# Designing a minibinder against a C-type lysozyme inhibitor domain

The target is a C-type lysozyme inhibitor domain-containing protein.

Target sequence: MARLVAFIAVLLTLTSYTAFADTHYKCVLTHSIQRPDGDDSAEVLNKDARVTDAGNTFTVSPDGMKTITSPELTDIIGQNNQPMKAGTANHLMYIHVQNSFVIANETEGYIYADCVKIDTK

Starting binder: DEDVEEEFKKLKKIVRKLFKDGDFSIKELLKILKMIQKLMKKLEKKAEKSGDEEEIMILKYMIFIAEQWYAMVALFAKEKEKEEKKKKQ

Computed backbone of the complex, before any changes:
Amino acid sequence: MARLVAFIAVLLTLTSYTAFADTHYKCVLTHSIQRPDGDDSAEVLNKDARVTDAGNTFTVSPDGMKTITSPELTDIIGQNNQPMKAGTANHLMYIHVQNSFVIANETEGYIYADCVKIDTK
Amino acid sequence: DEDVEEEFKKLKKIVRKLFKDGDFSIKELLKILKMIQKLMKKLEKKAEKSGDEEEIMILKYMIFIAEQWYAMVALFAKEKEKEEKKKKQ
């Protein structure tokens, strides 16, 4: 009885934590500038930028000091049935696609790409 | 070659205009989505056939940008559909 109860309690603790746990990433942050006549430019700002994916929102830290949180995202089906999430707030577009997170307007974009999960153990 | 670069530049102008004005019909937005899909397929095929790592990197960047355009236009189309549903009430 006592051993079974302890085993169940451990299982419940693990499932509760993993069910609501955010996913943390280390990403390469690129600043993109898009020009109407072509000649886009891109500059890597930080190779160790952090992103936290909470499912329907994400939070980025471009410089390790400030954070920016997306609005509630809408599920969108991309090309080849690729799941994507997108939303808008304050004249910015917020996009989560594959392992990339984007905050952009019509002229600039902040792209968090090449994201690798960081320790959840 | 000049085909995918020209299509990419053309779509960039359309997407910038959409972001600036936002006065596109659902039919126009769906047409833009189809144009983006067609471009992405061309870019993917070109990247698969390339043996040049630098060319592959450039093509993957263009595909990634086109994915962003797709998400943006799809979101606008979804919002436009909601507006038209409410007007029918």
């Amino acid at each position: 009885m006592a051993r079974l109860v302890a085993f169940i309690a451990v299982l419940l603790t693990l499932t509760s934590y993993t069910a609501f746990a955010d996913t943390h990433y280390k990403c390469v942050l690129t600043h993109s500038i898009q020009r109407p006549d072509g000649d886009d430019s891109a500059e890597v700002l930080n190779k160790d930028a952090r992103v936290t994916d909470a499912g329907n929102t994400f939070t980025v830290s471009p410089d390790g000091m400030k954070t920016i949180t997306s609005p509630e995202l809408t599920d969108i089906i991309g090309q080849n049935n690729q799941p994507m999430k997108a939303g808008t707030a304050n004249h910015l577009m917020y996009i989560h696609v594959q392992n990339s997170f984007v905050i952009a307007n019509e002229t600039e974009g902040y792209i968090y790409a090449d994201c690798v999960k960081i320790d959840t153990k | 070659d000049e085909d995918v670069e020209e299509e990419f530049k053309k779509l960039k102008k359309i997407v910038r205009k959409l972001f600036k004005d936002g006065d596109f019909s659902i039919k126009e937005l769906l047409k833009i989505l189809k144009m983006i899909q067609k471009l992405m397929k061309k870019l993917e095929k070109k990247a698969e056939k390339s043996g040049d790592e630098e060319e592959i990197m450039i093509l993957k960047y263009m595909i990634f940008i086109a994915e962003q355009w797709y998400a943006m236009v799809a979101l606008f189309a979804k919002e436009k559909e909601k507006e038209e549903k409410k007007k029918k009430q």

All structures here are computed, and so is every verdict on whether a change helps, harms or leaves binding alone; nothing is measured.

## R16→N

Q: How does R16→N, in the binder's first helix, compare with the starting design?

A: It ranks lower, so the starting design remains the baseline, the best design so far. R16 hydrogen-bonds to the backbone of target Q34 and E106 and rests against P36. The variant cannot be placed reliably on the target, but asparagine is plausibly too short to reach these loops.

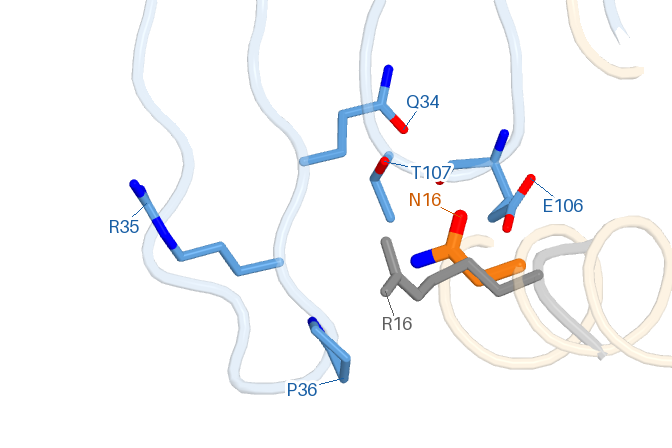
Binder change R16→N beside target Q34, R35, P36, E106 and T107, with the old side chain in gray, the new one in orange and target residues in blue. These views use one predicted model apiece and draw its polar contacts as dashes; a bond that most other predictions lack is treated as absent in the text.

## K41→F

Q: What does K41→F do in helix 2?

A: The ranking hardly moves, and the baseline stays. K41 only grazes target Q79. The variant's position on the target is uncertain, so there is no dependable evidence of what phenylalanine would touch.

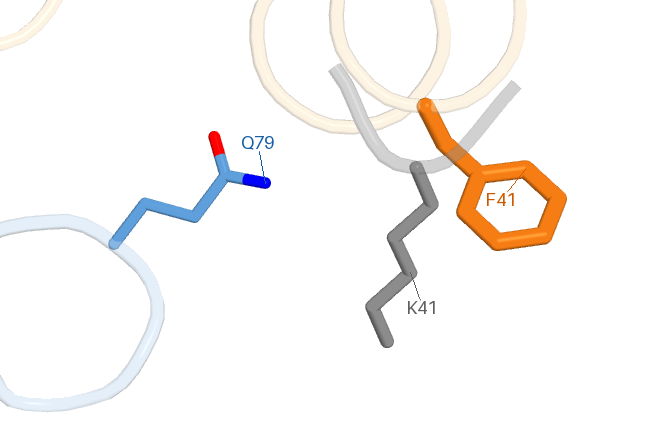
Binder change K41→F near target Q79.

## Q68→V

Q: How does Q68→V, in helix 3, affect predicted binding?

A: The variant is predicted to bind much more tightly and becomes the baseline. Q68 lies against target strand residues I95 and V102, while valine contacts just I95. Elsewhere, binder K13 gains contact with target P36, and binder F64 with target V97. A compact nonpolar side chain probably suits this greasy patch better than a polar amide, which is costly to bury without hydrogen-bond partners.

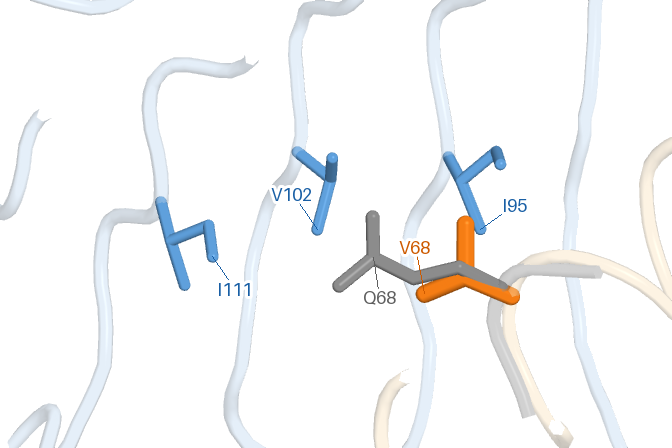
Binder change Q68→V with target I95, V102 and I111.

## L75→Y

Q: What follows from L75→Y, farther along helix 3?

A: This change is predicted to strengthen binding and is carried forward. Tyrosine keeps leucine's contacts with target T74, I76, A86, G87 and M93, and also reaches T88, forming a hydrogen bond. Binder K13 loses its contact with target P36. The likely benefit is a broad ring that covers the strand surface and offers a hydroxyl at its polar edge.

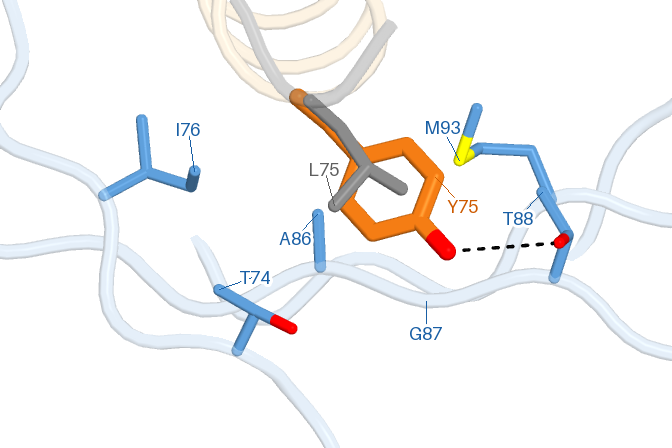
Binder change L75→Y with target T74, I76, A86, G87, T88 and M93.

## R16→T + F64→L

Q: How does the binder fare with R16→T + F64→L, in helices 1 and 3?

A: It is predicted to bind more weakly, and neither change is kept. Threonine retains arginine's contacts with target P36 and E106. Leucine keeps target I111 but loses S100 and V102, which the phenylalanine ring covers. That smaller footprint may matter, although the two changes cannot be judged separately.

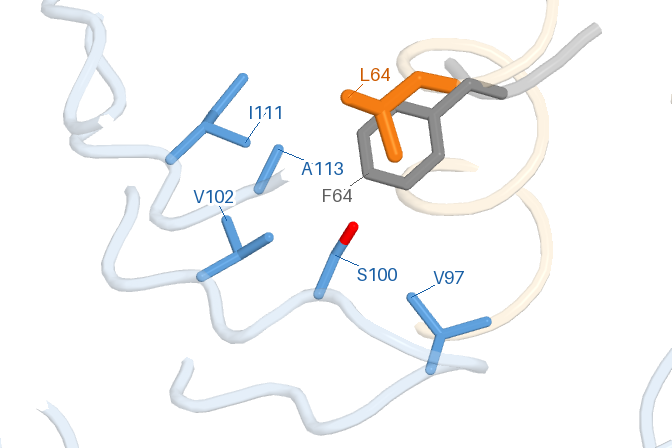
Binder change F64→L with target V97, S100, V102, I111 and A113.

## F19→L + Y61→R + Y75→Q + K82→Q

Q: Where does F19→L + Y61→R + Y75→Q + K82→Q, spanning helices 1 and 3, rank?

A: Far lower, so the baseline stands. Binder F19 contacts target H91, L92, M93, N105 and E106, of which leucine retains only E106. Q75 gives up target T74, G87 and T88, including the hydrogen bond. Binder positions 61 and 82 have little contact before or after. Thinner packing at 19 and 75 is a plausible cause, but no single change is isolated.

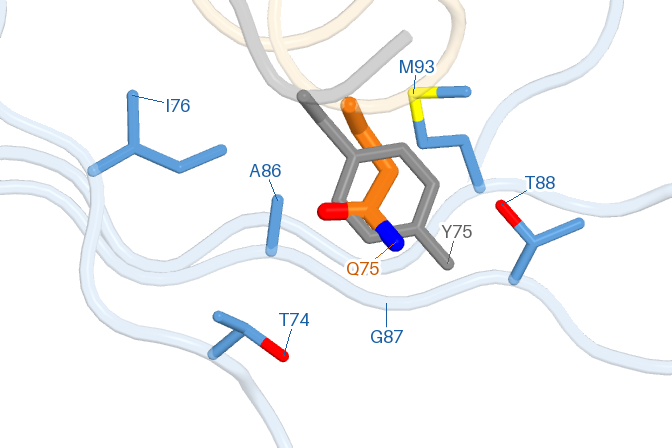
Binder change Y75→Q with target T74, I76, A86, G87, T88 and M93.

## R16→Y + Y61→W + A71→S + Y75→R

Q: What is expected of R16→Y + Y61→W + A71→S + Y75→R, also in helices 1 and 3?

A: The set is predicted to weaken binding greatly and is dropped. No trustworthy arrangement of the complex emerges, so the new contacts are unknown. Binder A71 and Y75 face target I95 and M93 respectively in the baseline, and a polar serine and charged arginine may fit those nonpolar partners poorly.

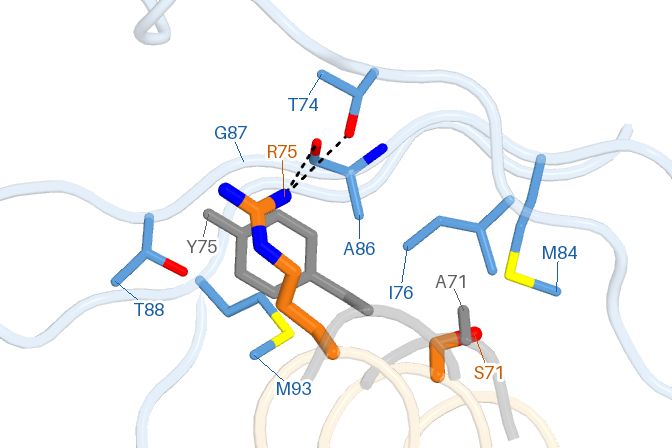
Binder changes Y75→R + A71→S with target T74, I76, M84, A86, G87, T88 and M93.

## F64→A + Y75→F

Q: What happens with F64→A + Y75→F, both in helix 3?

A: The variant ranks lower and is set aside. Alanine makes no lasting contact where F64 covers target S100, V102 and I111. F75, lacking the hydroxyl, loses the hydrogen bond to target T88, along with contacts to T74 and I76. Either loss could contribute.

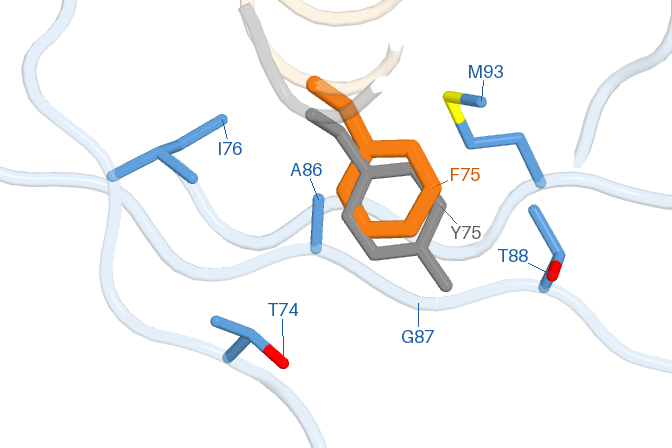
Binder change Y75→F with target T74, I76, A86, G87, T88 and M93.

## F19→Y

Q: How does F19→Y, in helix 1, compare with the baseline?

A: Predicted binding is essentially unchanged, and F19 stays. Tyrosine hydrogen-bonds to the backbone of target H91, M93 and A104 but no longer packs against H91 and L92. Binder M72 also loses target I95, and binder Y75 loses target T74. The new bonds may merely offset lost packing and the cost of taking a hydroxyl out of water.

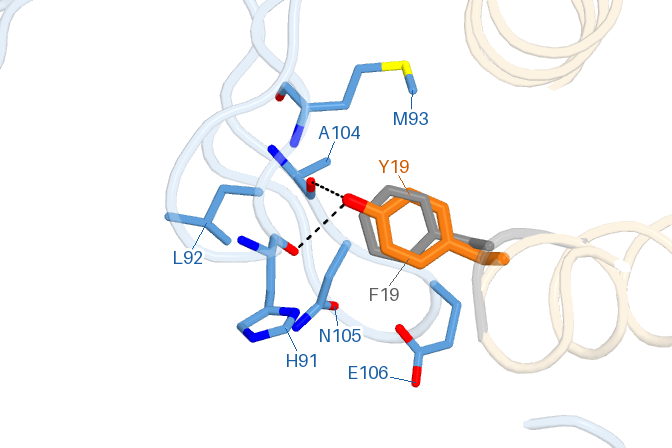
Binder change F19→Y with target H91, L92, M93, A104, N105 and E106.

## E67→G

Q: What is the effect of E67→G, in the middle of helix 3?

A: It is predicted to weaken binding, so it is not adopted. E67 hydrogen-bonds to target Q98, whereas glycine only brushes M84. Having no side chain to engage the target may be the cost, and glycine also tends to destabilize helices.

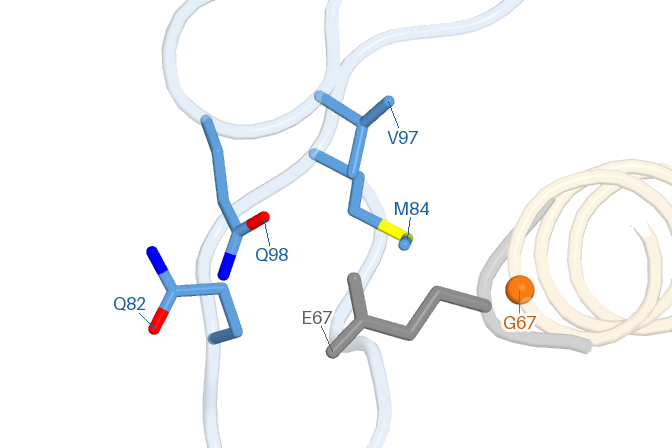
Binder change E67→G with target Q82, M84, V97 and Q98.

## K13→A + Y75→M

Q: How does K13→A + Y75→M, in helices 1 and 3, turn out?

A: The variant is predicted to bind far more weakly, leaving the baseline in place. A13 cannot form lysine's salt bridge with target D37. Methionine preserves contact with target T74, I76, A86 and M93 but loses G87, T88 and the hydrogen bond. A flexible chain may be a poor substitute for the ring, though its share of the drop is unknown.

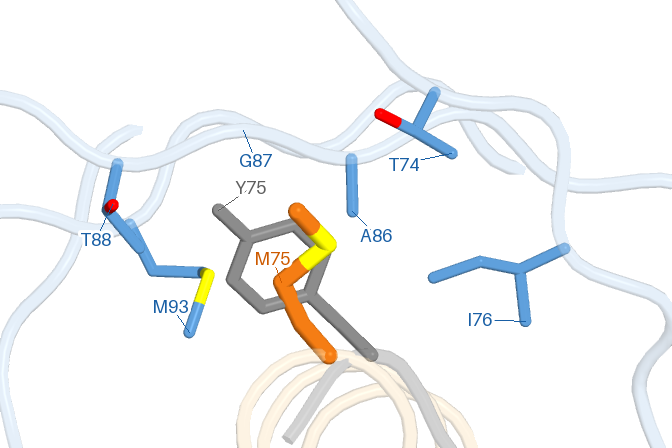
Binder change Y75→M with target T74, I76, A86, G87, T88 and M93.

## D3→E + I26→L + E67→N + E81→A

Q: What comes of D3→E + I26→L + E67→N + E81→A, spread over all three helices?

A: The variant ranks about level with the baseline and is not kept. Binder positions 3, 26 and 81 make no persistent target contact in either form. N67 trades the hydrogen bond to target Q98 for one to Q82, perhaps an even exchange. The salt bridge from binder K13 to target D37 also disappears, suggesting it is dispensable.

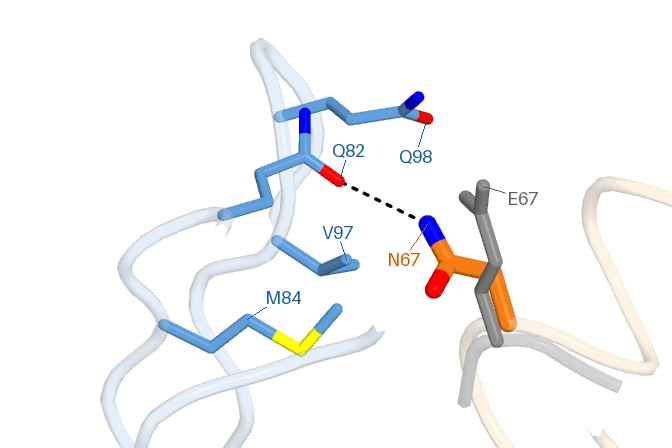
Binder change E67→N with target Q82, M84, V97 and Q98.

## F64→I + E67→M

Q: Where does F64→I + E67→M, about a turn apart on helix 3, rank?

A: It ranks lower, and both changes are discarded. Like leucine, I64 holds target I111 but loses S100 and V102. Methionine only skims target Q98, without glutamate's hydrogen bond. The result fits a preference for a ring at 64, a polar group at 67, or both.

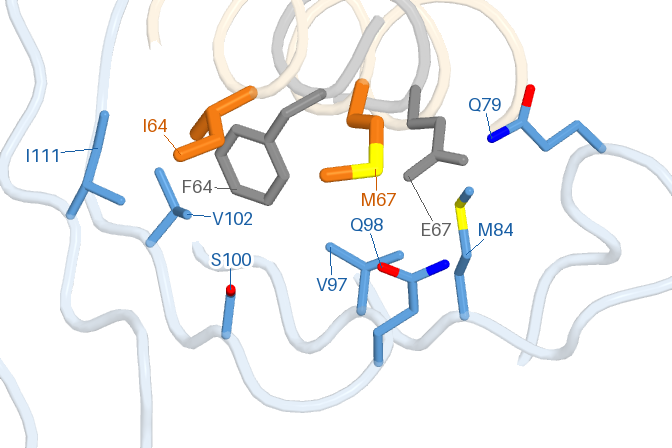
Binder changes F64→I + E67→M with target Q79, M84, V97, Q98, S100, V102 and I111.

## F19→L + E67→N

Q: What does F19→L + E67→N, in helices 1 and 3, do to predicted binding?

A: The pair is predicted to strengthen binding and enters the baseline. L19 contacts target M93 and E106, giving up H91, L92 and N105. N67 leaves target Q98 and settles against M84. Elsewhere, binder R16 gains a hydrogen bond to the target's E106 backbone, and binder A74 meets target I76.

These contacts do not clearly explain the gain, and neither change is tested alone. Still, L19 is evidently acceptable here, despite its earlier appearance in a much lower-ranked variant.

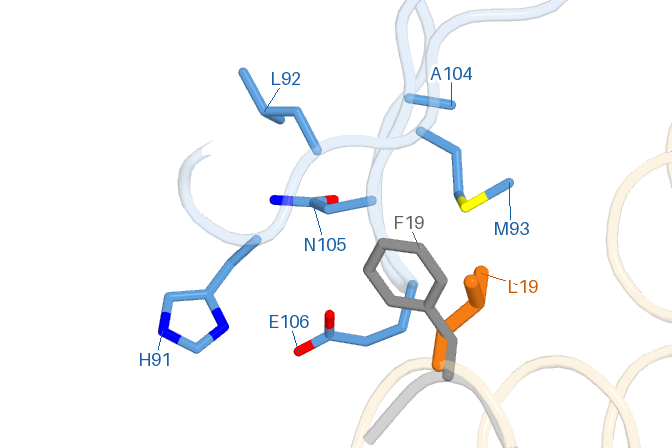
Binder change F19→L with target H91, L92, M93, A104, N105 and E106.

## Q37→E + Y61→H + W69→Y + A74→G

Q: How does Q37→E + Y61→H + W69→Y + A74→G, in helices 2 and 3, perform?

A: The variant is predicted to bind more tightly, and all these changes are kept. Binder E37 and G74 have less contact with target Q79 and I76, respectively, than their predecessors. H61 loses a faint contact with target S32, while Y69 gains one with Q34. Meanwhile, binder N67 hydrogen-bonds to target Q82, and binder K78 packs against target I76. The benefit may come indirectly from a small shift in fit, but no one change can be credited.

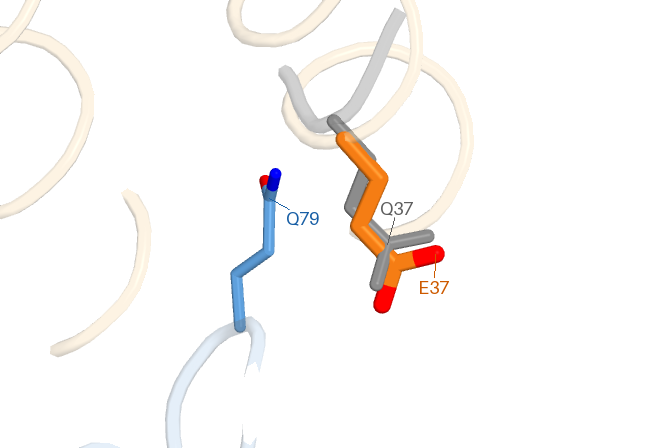
Binder change Q37→E near target Q79.

## K20→R + E79→M

Q: What results from K20→R + E79→M, in helices 1 and 3?

A: Predicted binding stays about the same, as does the baseline. K20 has no regular target contact, and arginine only just reaches target E106. Binder residue 79 grazes target T74 in either form. Both sites seem too peripheral for these changes to matter.

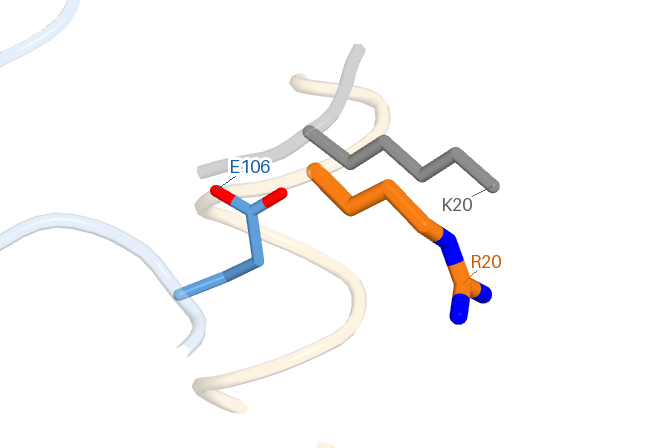
Binder change K20→R near target E106.

## E79→M

Q: How does E79→M, in helix 3, fare alone?

A: It ranks much like the baseline and is not retained. Methionine, like glutamate, makes only glancing contact with target T74, and binder V68 picks up target V102. Removing the charge at this edge appears to bring little.

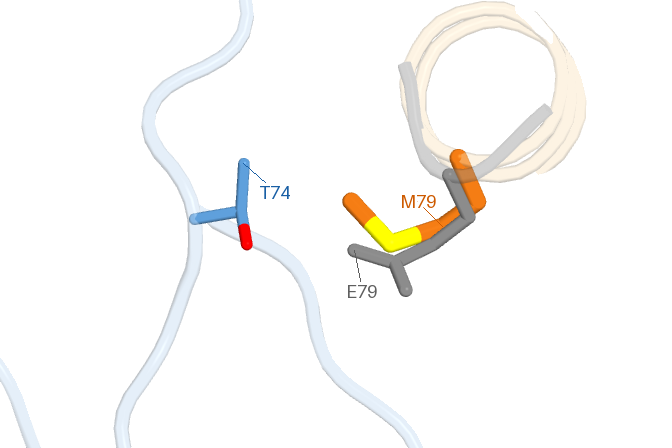
Binder change E79→M near target T74.

## The resulting design

The best design overall carries F19→L + Q37→E + Y61→H + E67→N + Q68→V + W69→Y + A74→G + L75→Y. It ranks far higher than the start, and its interface is predicted with confidence.

Final binder: DEDVEEEFKKLKKIVRKLLKDGDFSIKELLKILKMIEKLMKKLEKKAEKSGDEEEIMILKHMIFIANVYYAMVGYFAKEKEKEEKKKKQ

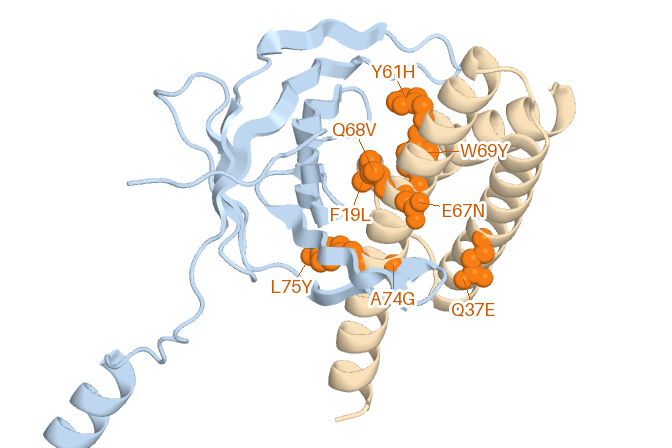
The whole final complex, with the target in pale blue, the binder in pale orange and side chains that differ from the start as orange spheres.

## What this target wants from a binder

The predictions favor a largely nonpolar face of helix 3 laid across the target's strands. Valine is strongly preferred to glutamine at binder position 68, although it makes no steady contact in the final model. Tyrosine is favored at 75, covering target T74, A86, G87, T88 and M93; its hydrogen bond to T88 does not persist in that model. F64 covers target S100 and I111, while binder A71, M72 and F76 pack around target M84, I95 and M93.

Around this core, the models favor long, polar side chains in helix 1: R16 reaches the backbone of target Q34 and E106, and K12 pairs with target D40. Binder position 19 accepts leucine or an aromatic ring against target M93. Position 67 suits a hydrogen-bonding residue, such as asparagine facing target Q82.

The predictions argue against asparagine at binder position 16, glycine at 67 and glutamine at 68. They also discourage replacing F64 or Y75, though that evidence comes from combined changes. The changes tried at the peripheral positions 20, 41 and 79 offer no predicted gain.